The binder, an antibody Fv, covers a patch of beta strands and adjoining loops on BlaR1, a beta-lactam sensor from Bacillales. The strands present a mix of aromatic, aliphatic and charged side chains, while the loops are mostly polar. All structures here are modeled, so read every effect on binding as a prediction rather than a measurement.

Target sequence: MIKKNEKYELYGKTGTGIVNGKYNNGWFVGYVITNHDKYYFATHLSDGNPSGKNAELISEKILKEMGVLNGQ

Starting design: VH: DVQLVESGGGLVQPGGSRKLSCAASGFTFSDYRMHWVRQAPEKGLEWVAYIGKGSGNKYYADTVKGRFTISRDNPKNTLFLQMTSLRSEDTAMYYCAREAYDEDVMALSMDVWGAGTTVTVSS VL: DIQLTQSPASLAVSLGQRVTISCRASESVTIFGMHHLQWYQQKPGQPPKLLIYAASRLESGVPARFSGSGSGTDFSLNIHPVEEDDIAMYFCQQNFKPPYTFGGGTKLEIK

Structure prediction before any mutation:
């Protein structure tokens, strides 16, 4: 489990691909359990700063913007 | 030893109420999601409800929604099922179960079960 | 809701034989290579016991003669060789999405 509160529990794994000492791709795969449903997601980055950590942060931002992490 | 012990079952009239308890020992209770599962006599298993590590993360089967309330008291290592408006169809052995997480495969499963407590709804 | 259909409903076999129990889901319980399907054993007068999770992962302490396989909507529990201790009901269960339904069960007996 990566994060929890009273409204949700977030589970997942990250991965970072490194080629020639540079980040090449990042991914985050997981699911979130809420009072309403279980939501599955996968995020892949191949541009900018494509690390698994950044894929996780972006996924959490998107879930928050969608209202999933607010128990709605 | 990891252990779950249910209690509070018994004979109850239709329309009555009953509160089941599940006492946990041998593990950090607040770190685990918990479930209630029931089994009517000579029948299969029916999932009833879960509660997350935080007491507000809950979900119920449609057959009990609005009549049953799952809750937990983490300081007392106890899971509860408050049952109201009981029907003959609610007659069953009630099990509590702990949900474990395998991080290697990101998998959840009910790895520890209690021995159950019987609720009989009869006039 | 995801319905799980087990087959056969019951069977009786001789000691040492192979048993295959089927579980079919009304919709896929697999996503991103994650299989949200468990198998439980319930011996007479006992609570259920976890055998297999994530379709094929053997729970600690479960004998290697139990195995699981499958993907999507079709899953199997295999027991080989069958021993007398395996007399039980067997249930599949999905936790892909709530409600976390069980299959109807399969009764295994020894001839």
């Amino acid at each position: 489990m990566i994060k929890k509160n009273e409204k949700y529990e977030l589970y997942g794994k990250t991965g970072t691909g490194i080629v020639n000492g540079k980040y090449n791709n990042g991914w985050f795969v997981g699911y979130v359990i809420t009072n309403h449903d279980k939501y599955y997601f996968a995020t892949h980055l191949s541009d900018g700063n494509p690390s698994g950590k950044n894929a996780e942060l972006i996924s959490e931002k998107i879930l928050k913007e969608m209202g999933v992490l607010n128990g709605q | 030893d990891v252990q779950l012990v249910e209690s509070g079952g018994g004979l109850v009239q239709p329309g009555g109420s009953r509160k089941l308890s599940c006492a946990a020992s041998g593990f950090t209770f607040s770190d685990y999601r918990m479930h209630w599962v029931r089994q009517a006599p000579e029948k299969g298993l029916e999932w009833v409800a879960y509660i997350g590590k935080g007491s507000g993360n809950k979900y119920y089967a449609d057959t009990v929604k609005g009549r049953f309330t799952i809750s937990r008291d983490n300081p007392k290592n106890t899971l509860f099922l408050q049952m109201t408006s009981l029907r003959s169809e609610d007659t069953a052995m009630y099990y509590c179960a702990r949900e474990a997480y395998d991080e290697d495969v990101m998998a959840l499963s009910m790895d520890v079960w209690g021995a159950g407590t019987t609720v009989t709804v009869s006039s | 809701d995801i319905q799980l259909t087990q087959s056969p409903a019951s069977l009786a076999v001789s000691l040492g034989q192979r048993v295959t129990i089927s579980c079919r889901a009304s919709e896929s319980v697999t996503i991103f290579g994650m299989h949200h399907l468990q198998w439980y054993q319930q011996k007479p007068g006992q609570p259920p016991k976890l055998l297999i999770y994530a379709a094929s992962r053997l729970e600690s302490g479960v004998p290697a003669r139990f195995s699981g396989s499958g993907s999507g909507t079709d899953f199997s529990l295999n027991i080989h060789p069958v021993e007398e201790d395996d007399i039980a009901m067997y249930f599949c269960q999905q936790n892909f999405k709530p409600p976390y339904t069980f299959g109807g069960g399969t009764k295994l007996e020894i001839k």

Numbering runs sequentially along each chain, without an antibody numbering scheme. Each variant is built on and compared with the reference, the best design so far.

What happens with heavy-chain G to L at position 52 and light-chain Y to W at position 100? The glycine grazes target E9, and the tyrosine grazes target K38. The predicted loss is large, and the starting design remains the reference. No reliable pose emerges. Both mutations add bulk, so crowding is plausible, but either could be responsible.

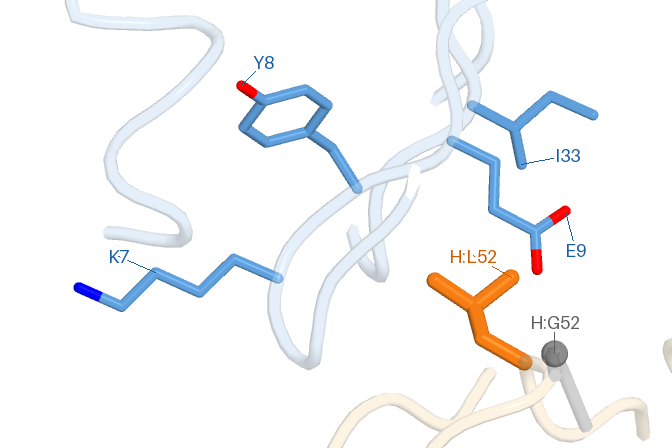
Heavy-chain G to L at position 52 near target K7, Y8, E9 and I33, with the old side chain gray, the new one orange and target residues blue. Throughout, dashed lines are the polar contacts of just the one model drawn; the description keeps to bonds found in a majority of the models.

How does heavy-chain L to N at position 108 fare? The leucine rests against target Y11 and Y31. This variant is predicted to bind worse and is dropped. The asparagine hydrogen-bonds to Y31, which light-chain M34 now also touches, but loses Y11. A polar contact seems a poor exchange for nonpolar cover over these rings.

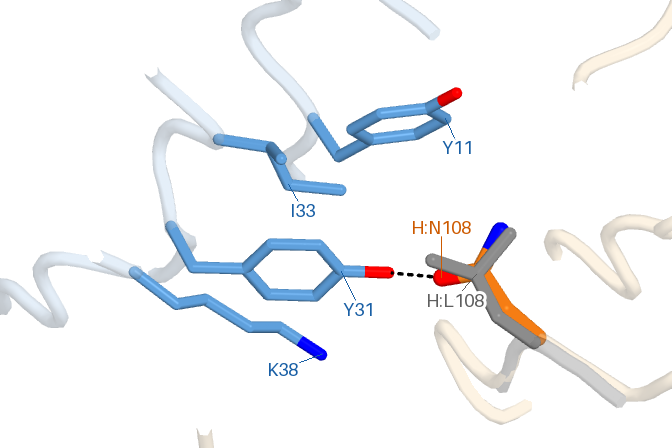
Heavy-chain L to N at position 108, with target Y11, Y31, I33 and K38.

What about light-chain F to I at position 32 with F to T at position 96? F32 lies against target V29, Y40, F41 and A42, while F96 touches Y40 and bonds to it through its backbone. Predicted binding is about level, so the reference stays. The isoleucine retains only F41, and the threonine only the backbone bond. Light-chain M34 gains contact with target Y31 and light-chain H36 a hydrogen bond to Y40, perhaps compensating.

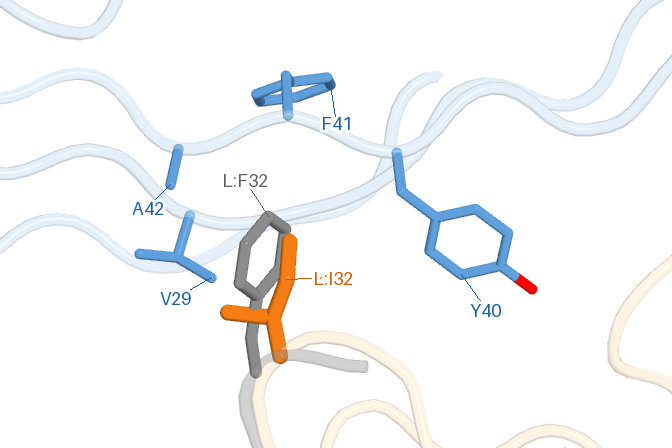
Light-chain F to I at position 32, with target V29, Y40, F41 and A42.

What follows from light-chain H to F at position 36 and P to Q at position 98? The histidine contacts target Y40, and the proline only brushes target D37 and K38. The variant is predicted to bind better and becomes the reference. The phenylalanine spans target Y31 and Y40, while the glutamine meets D37 and hydrogen-bonds to the K38 backbone. Heavy-chain E103 loses its backbone bond to target K13, and light-chain M34 leaves Y40. Wider aromatic contact and a hydrogen bond that proline cannot donate may both help.

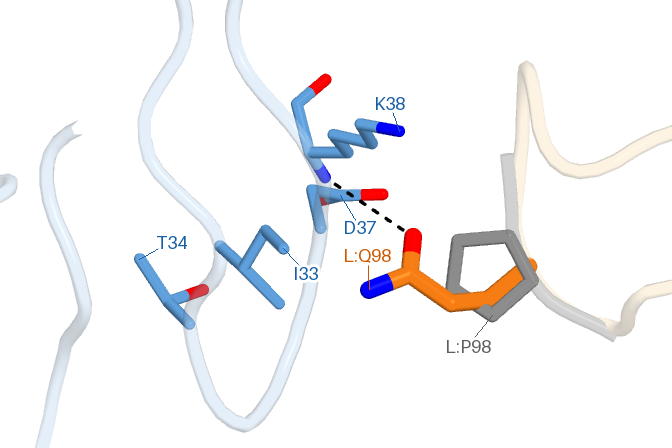
Light-chain P to Q at position 98, with target I33, T34, D37 and K38.

What does light-chain F to K at position 96 do? The phenylalanine has both side-chain contact and a backbone bond with target Y40. The predicted effect is neutral, and the mutation is not kept. Lysine preserves both interactions, and light-chain M34 picks up target Y31. Its long hydrocarbon stem probably stands in for the ring.

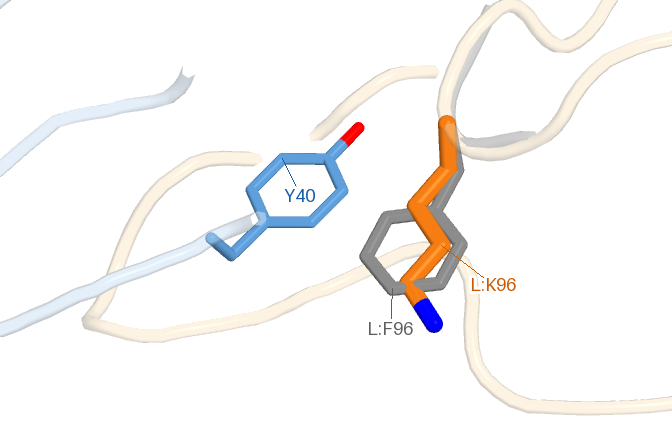
Light-chain F to K at position 96, with target Y40.

What is the effect of heavy-chain G to S at position 52? The glycine has only a glancing contact with target E9. The result is expected to be a weaker binder, so glycine stays. Serine makes no more of E9, and its heavy-chain neighbors shift: N57 gains target T34, but Y50 loses target I33, and K53 loses target K4 and its backbone bond to E9. Even a small side chain seems to disturb this loop, consistent with the earlier leucine variant.

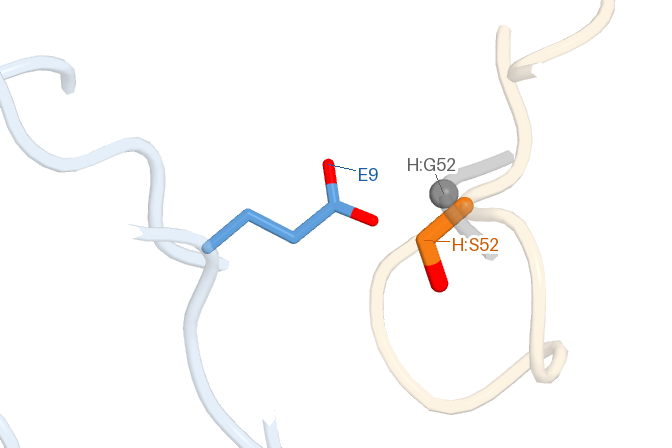
Heavy-chain G to S at position 52, with target E9.

How do heavy-chain Y to L at position 50 and Y to W at position 101 fare together? Y50 touches target I33 and hydrogen-bonds to the target T34 backbone, while Y101 leans on target Y11. The pair scores far below the reference in the prediction and is discarded. The complex cannot be modeled with confidence, leaving no contacts to explain the result.

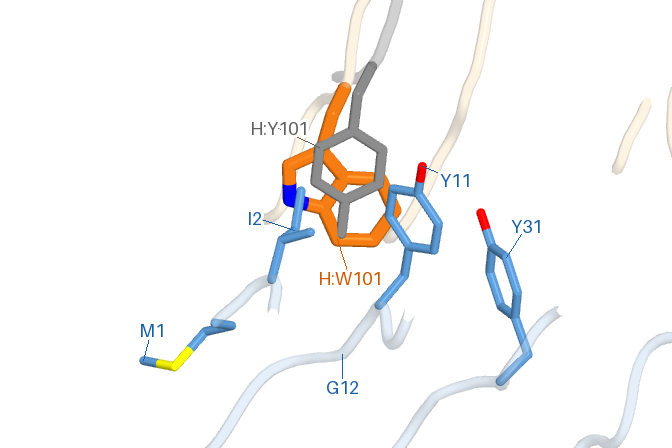
Heavy-chain Y to W at position 101, with target M1, I2, Y11, G12 and Y31.

What comes of heavy-chain R to G at position 33 with light-chain Y to I at position 100? The arginine lies against target E9 and I33 and forms a salt bridge with E9; the tyrosine skims target K38. The predicted effect is strongly negative, and neither is kept. Both new residues lack lasting target contact. Heavy-chain Y50 also loses target I33 and T34, and heavy-chain K53 its bond to E9. The missing salt bridge is a likely contributor, though it is not tested alone.

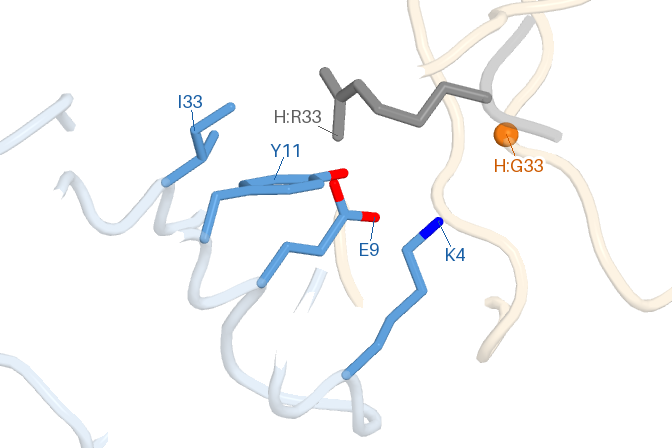
Heavy-chain R to G at position 33, with target K4, E9, Y11 and I33.

And heavy-chain K to V at position 58? The lysine bonds to target N35 through its backbone. Predicted binding is essentially unchanged, and the reference stands. Valine makes the same bond, suggesting that the side chain matters little.

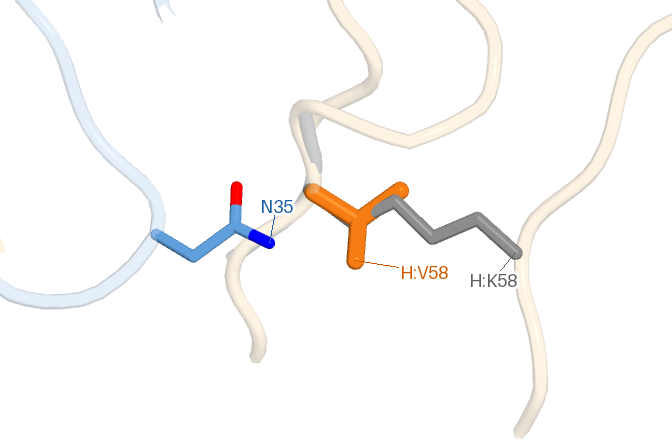
Heavy-chain K to V at position 58, with target N35.

What happens when heavy-chain Y to F at position 50 joins light-chain N to D at position 95? The tyrosine contacts target I33 and bonds to the T34 backbone, and the asparagine's backbone bonds to target K38. This is a predicted gain, and both mutations carry forward. Phenylalanine keeps I33 but gives up the hydrogen bond. Aspartate keeps its backbone bond and adds a salt bridge with K38, while light-chain Q98 switches from the backbone of K38 to that of target H36. The charge pairing is an appealing explanation, but neither mutation is isolated.

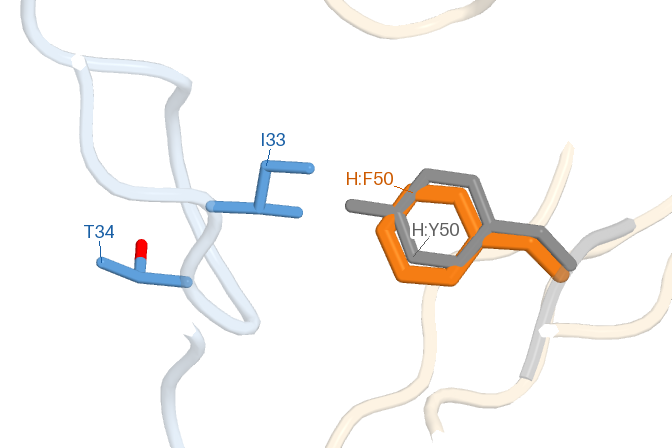
Heavy-chain Y to F at position 50, with target I33 and T34.

What about heavy-chain S to T at position 55 with light-chain F to L at position 36? The serine sits at the fringe of target E6, and the phenylalanine bridges target Y31 and Y40. The variant is predicted to bind far worse and is set aside. Its pose is uncertain. Losing the ring or adding a branched side chain to the heavy-chain loop could be the cause.

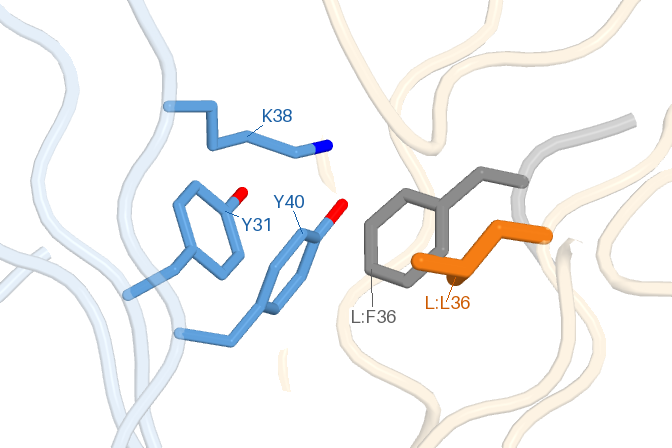
Light-chain F to L at position 36, with target Y31, K38 and Y40.

How does heavy-chain N to E at position 57 compare? The asparagine touches target K7 and hydrogen-bonds to target N35 and the backbones of E6, K7 and I33. A large predicted loss leaves asparagine in place. The model finds no dependable pose. Glutamate is longer and its side chain cannot donate hydrogen bonds, so it probably breaks this network, and nearby target E6 and E9 may repel it.

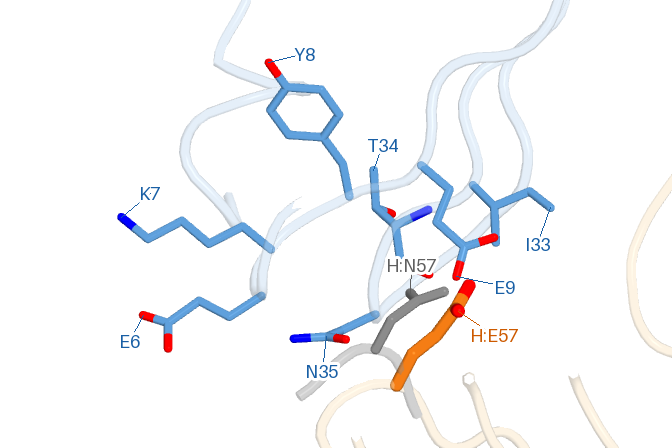
Heavy-chain N to E at position 57, with target E6, K7, Y8, E9, I33, T34 and N35.

What results from heavy-chain F to N at position 50 and light-chain F to G at position 32? The first ring covers target I33, and the second target V29, Y40, F41 and A42. This variant is expected to be a much weaker binder and is dropped. No convincing complex forms in the model. Stripping nonpolar surface from both sites may be too costly, though their shares are unknown.

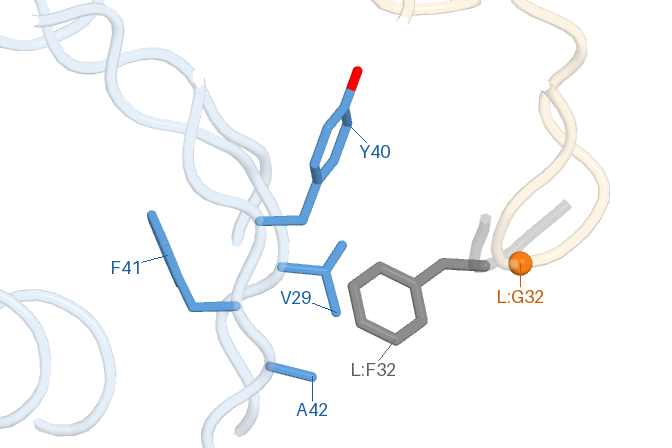
Light-chain F to G at position 32, with target V29, Y40, F41 and A42.

What does heavy-chain K to A at position 53 do? The lysine touches target M1, and its backbone bonds to target E9. The predicted effect is positive, making this the new reference. Alanine keeps the backbone bond. Heavy-chain D31 gains a backbone bond to target K4 and heavy-chain Y101 reaches target I2, while heavy-chain G56 loses its bond to target E6 and N57 its close contact with target K7. Removing a long, positive side chain near K4 may let the surrounding loops settle.

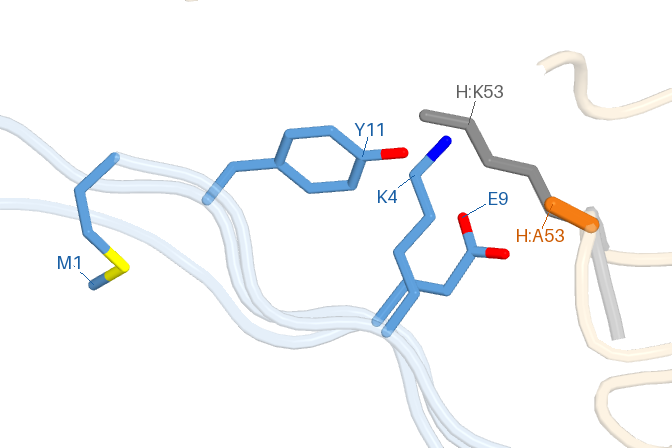
Heavy-chain K to A at position 53, with target M1, K4, E9 and Y11.

How about heavy-chain G to R at position 54 with light-chain F to L at position 96? The glycine lightly brushes target N5, E6 and E9, and the phenylalanine contacts and backbone-bonds to target Y40. Predicted binding falls far below the reference, which stays. There is no trustworthy pose. Since position 96 accepts threonine and lysine in earlier variants, the bulky arginine is the likelier cause.

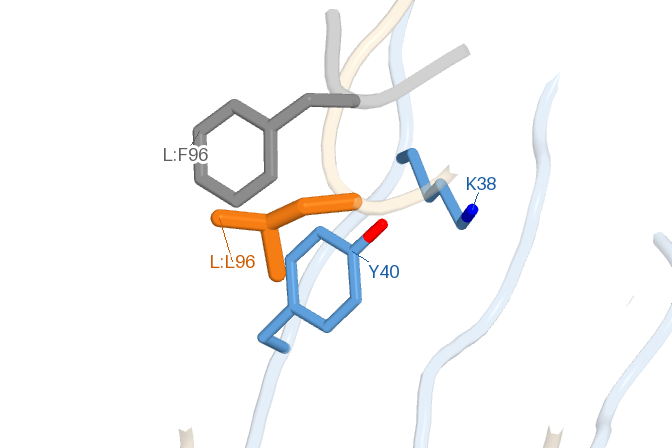
Light-chain F to L at position 96, with target K38 and Y40.

What happens with heavy-chain Y to K at position 101 and L to M at position 108? The tyrosine meets target I2 and Y11, and the leucine target Y11 and Y31. The predicted loss is large, and neither is kept. Lysine makes no stable contact, and methionine lies against target Y31, I33 and K38. Heavy-chain M106 gains target G30 and light-chain M34 gains target V29, while light-chain Q98 loses a bond to the target T34 backbone. Both mutated positions abandon Y11, which may explain the loss.

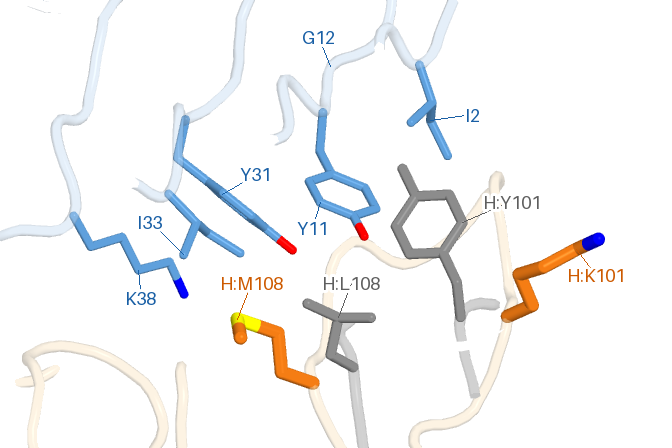
Heavy-chain L to M at position 108 and Y to K at position 101, with target I2, Y11, G12, Y31, I33 and K38.

The best design carries heavy-chain F50 and A53 with light-chain F36, D95 and Q98. It has a confidently modeled interface and is predicted to bind far better than the start.

Final design: VH: DVQLVESGGGLVQPGGSRKLSCAASGFTFSDYRMHWVRQAPEKGLEWVAFIGAGSGNKYYADTVKGRFTISRDNPKNTLFLQMTSLRSEDTAMYYCAREAYDEDVMALSMDVWGAGTTVTVSS VL: DIQLTQSPASLAVSLGQRVTISCRASESVTIFGMHFLQWYQQKPGQPPKLLIYAASRLESGVPARFSGSGSGTDFSLNIHPVEEDDIAMYFCQQDFKQPYTFGGGTKLEIK

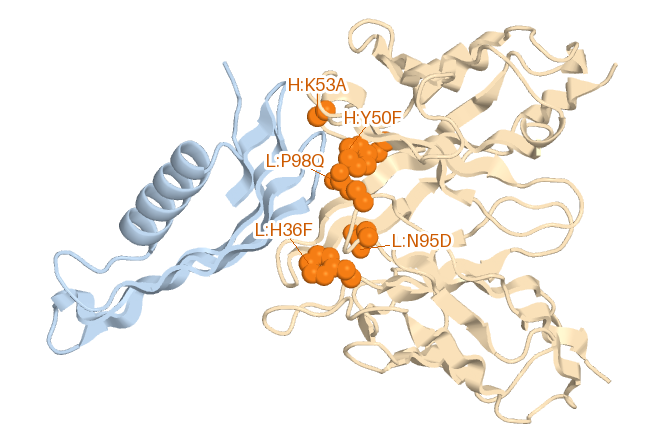
The whole final complex, with the target pale blue, the binder pale orange and side chains that differ from the start as orange spheres.

The predictions favor nonpolar cover over the target's strands: heavy-chain Y101 and L108 on Y11, L108 and light-chain F36 on Y31, F36 on Y40, and a ring at heavy-chain position 50 on I33. They also favor complementary charges, with heavy-chain R33 facing E9 and light-chain D95 facing K38, and amides along the target's loops at heavy-chain N57 and light-chain Q98. Many of these preferences rest on paired mutations and are tentative.

Heavy-chain position 58 and light-chain position 96 appear tolerant, probably because they bond through the backbone, and light-chain position 32 accepts isoleucine in one pairing. Near target E9, the predictions favor small heavy-chain residues: glycine at 52, alanine at 53 and probably glycine at 54. They argue against adding bulk there, placing glutamate at heavy-chain position 57, or trading the nonpolar cover of target Y11 for polar side chains.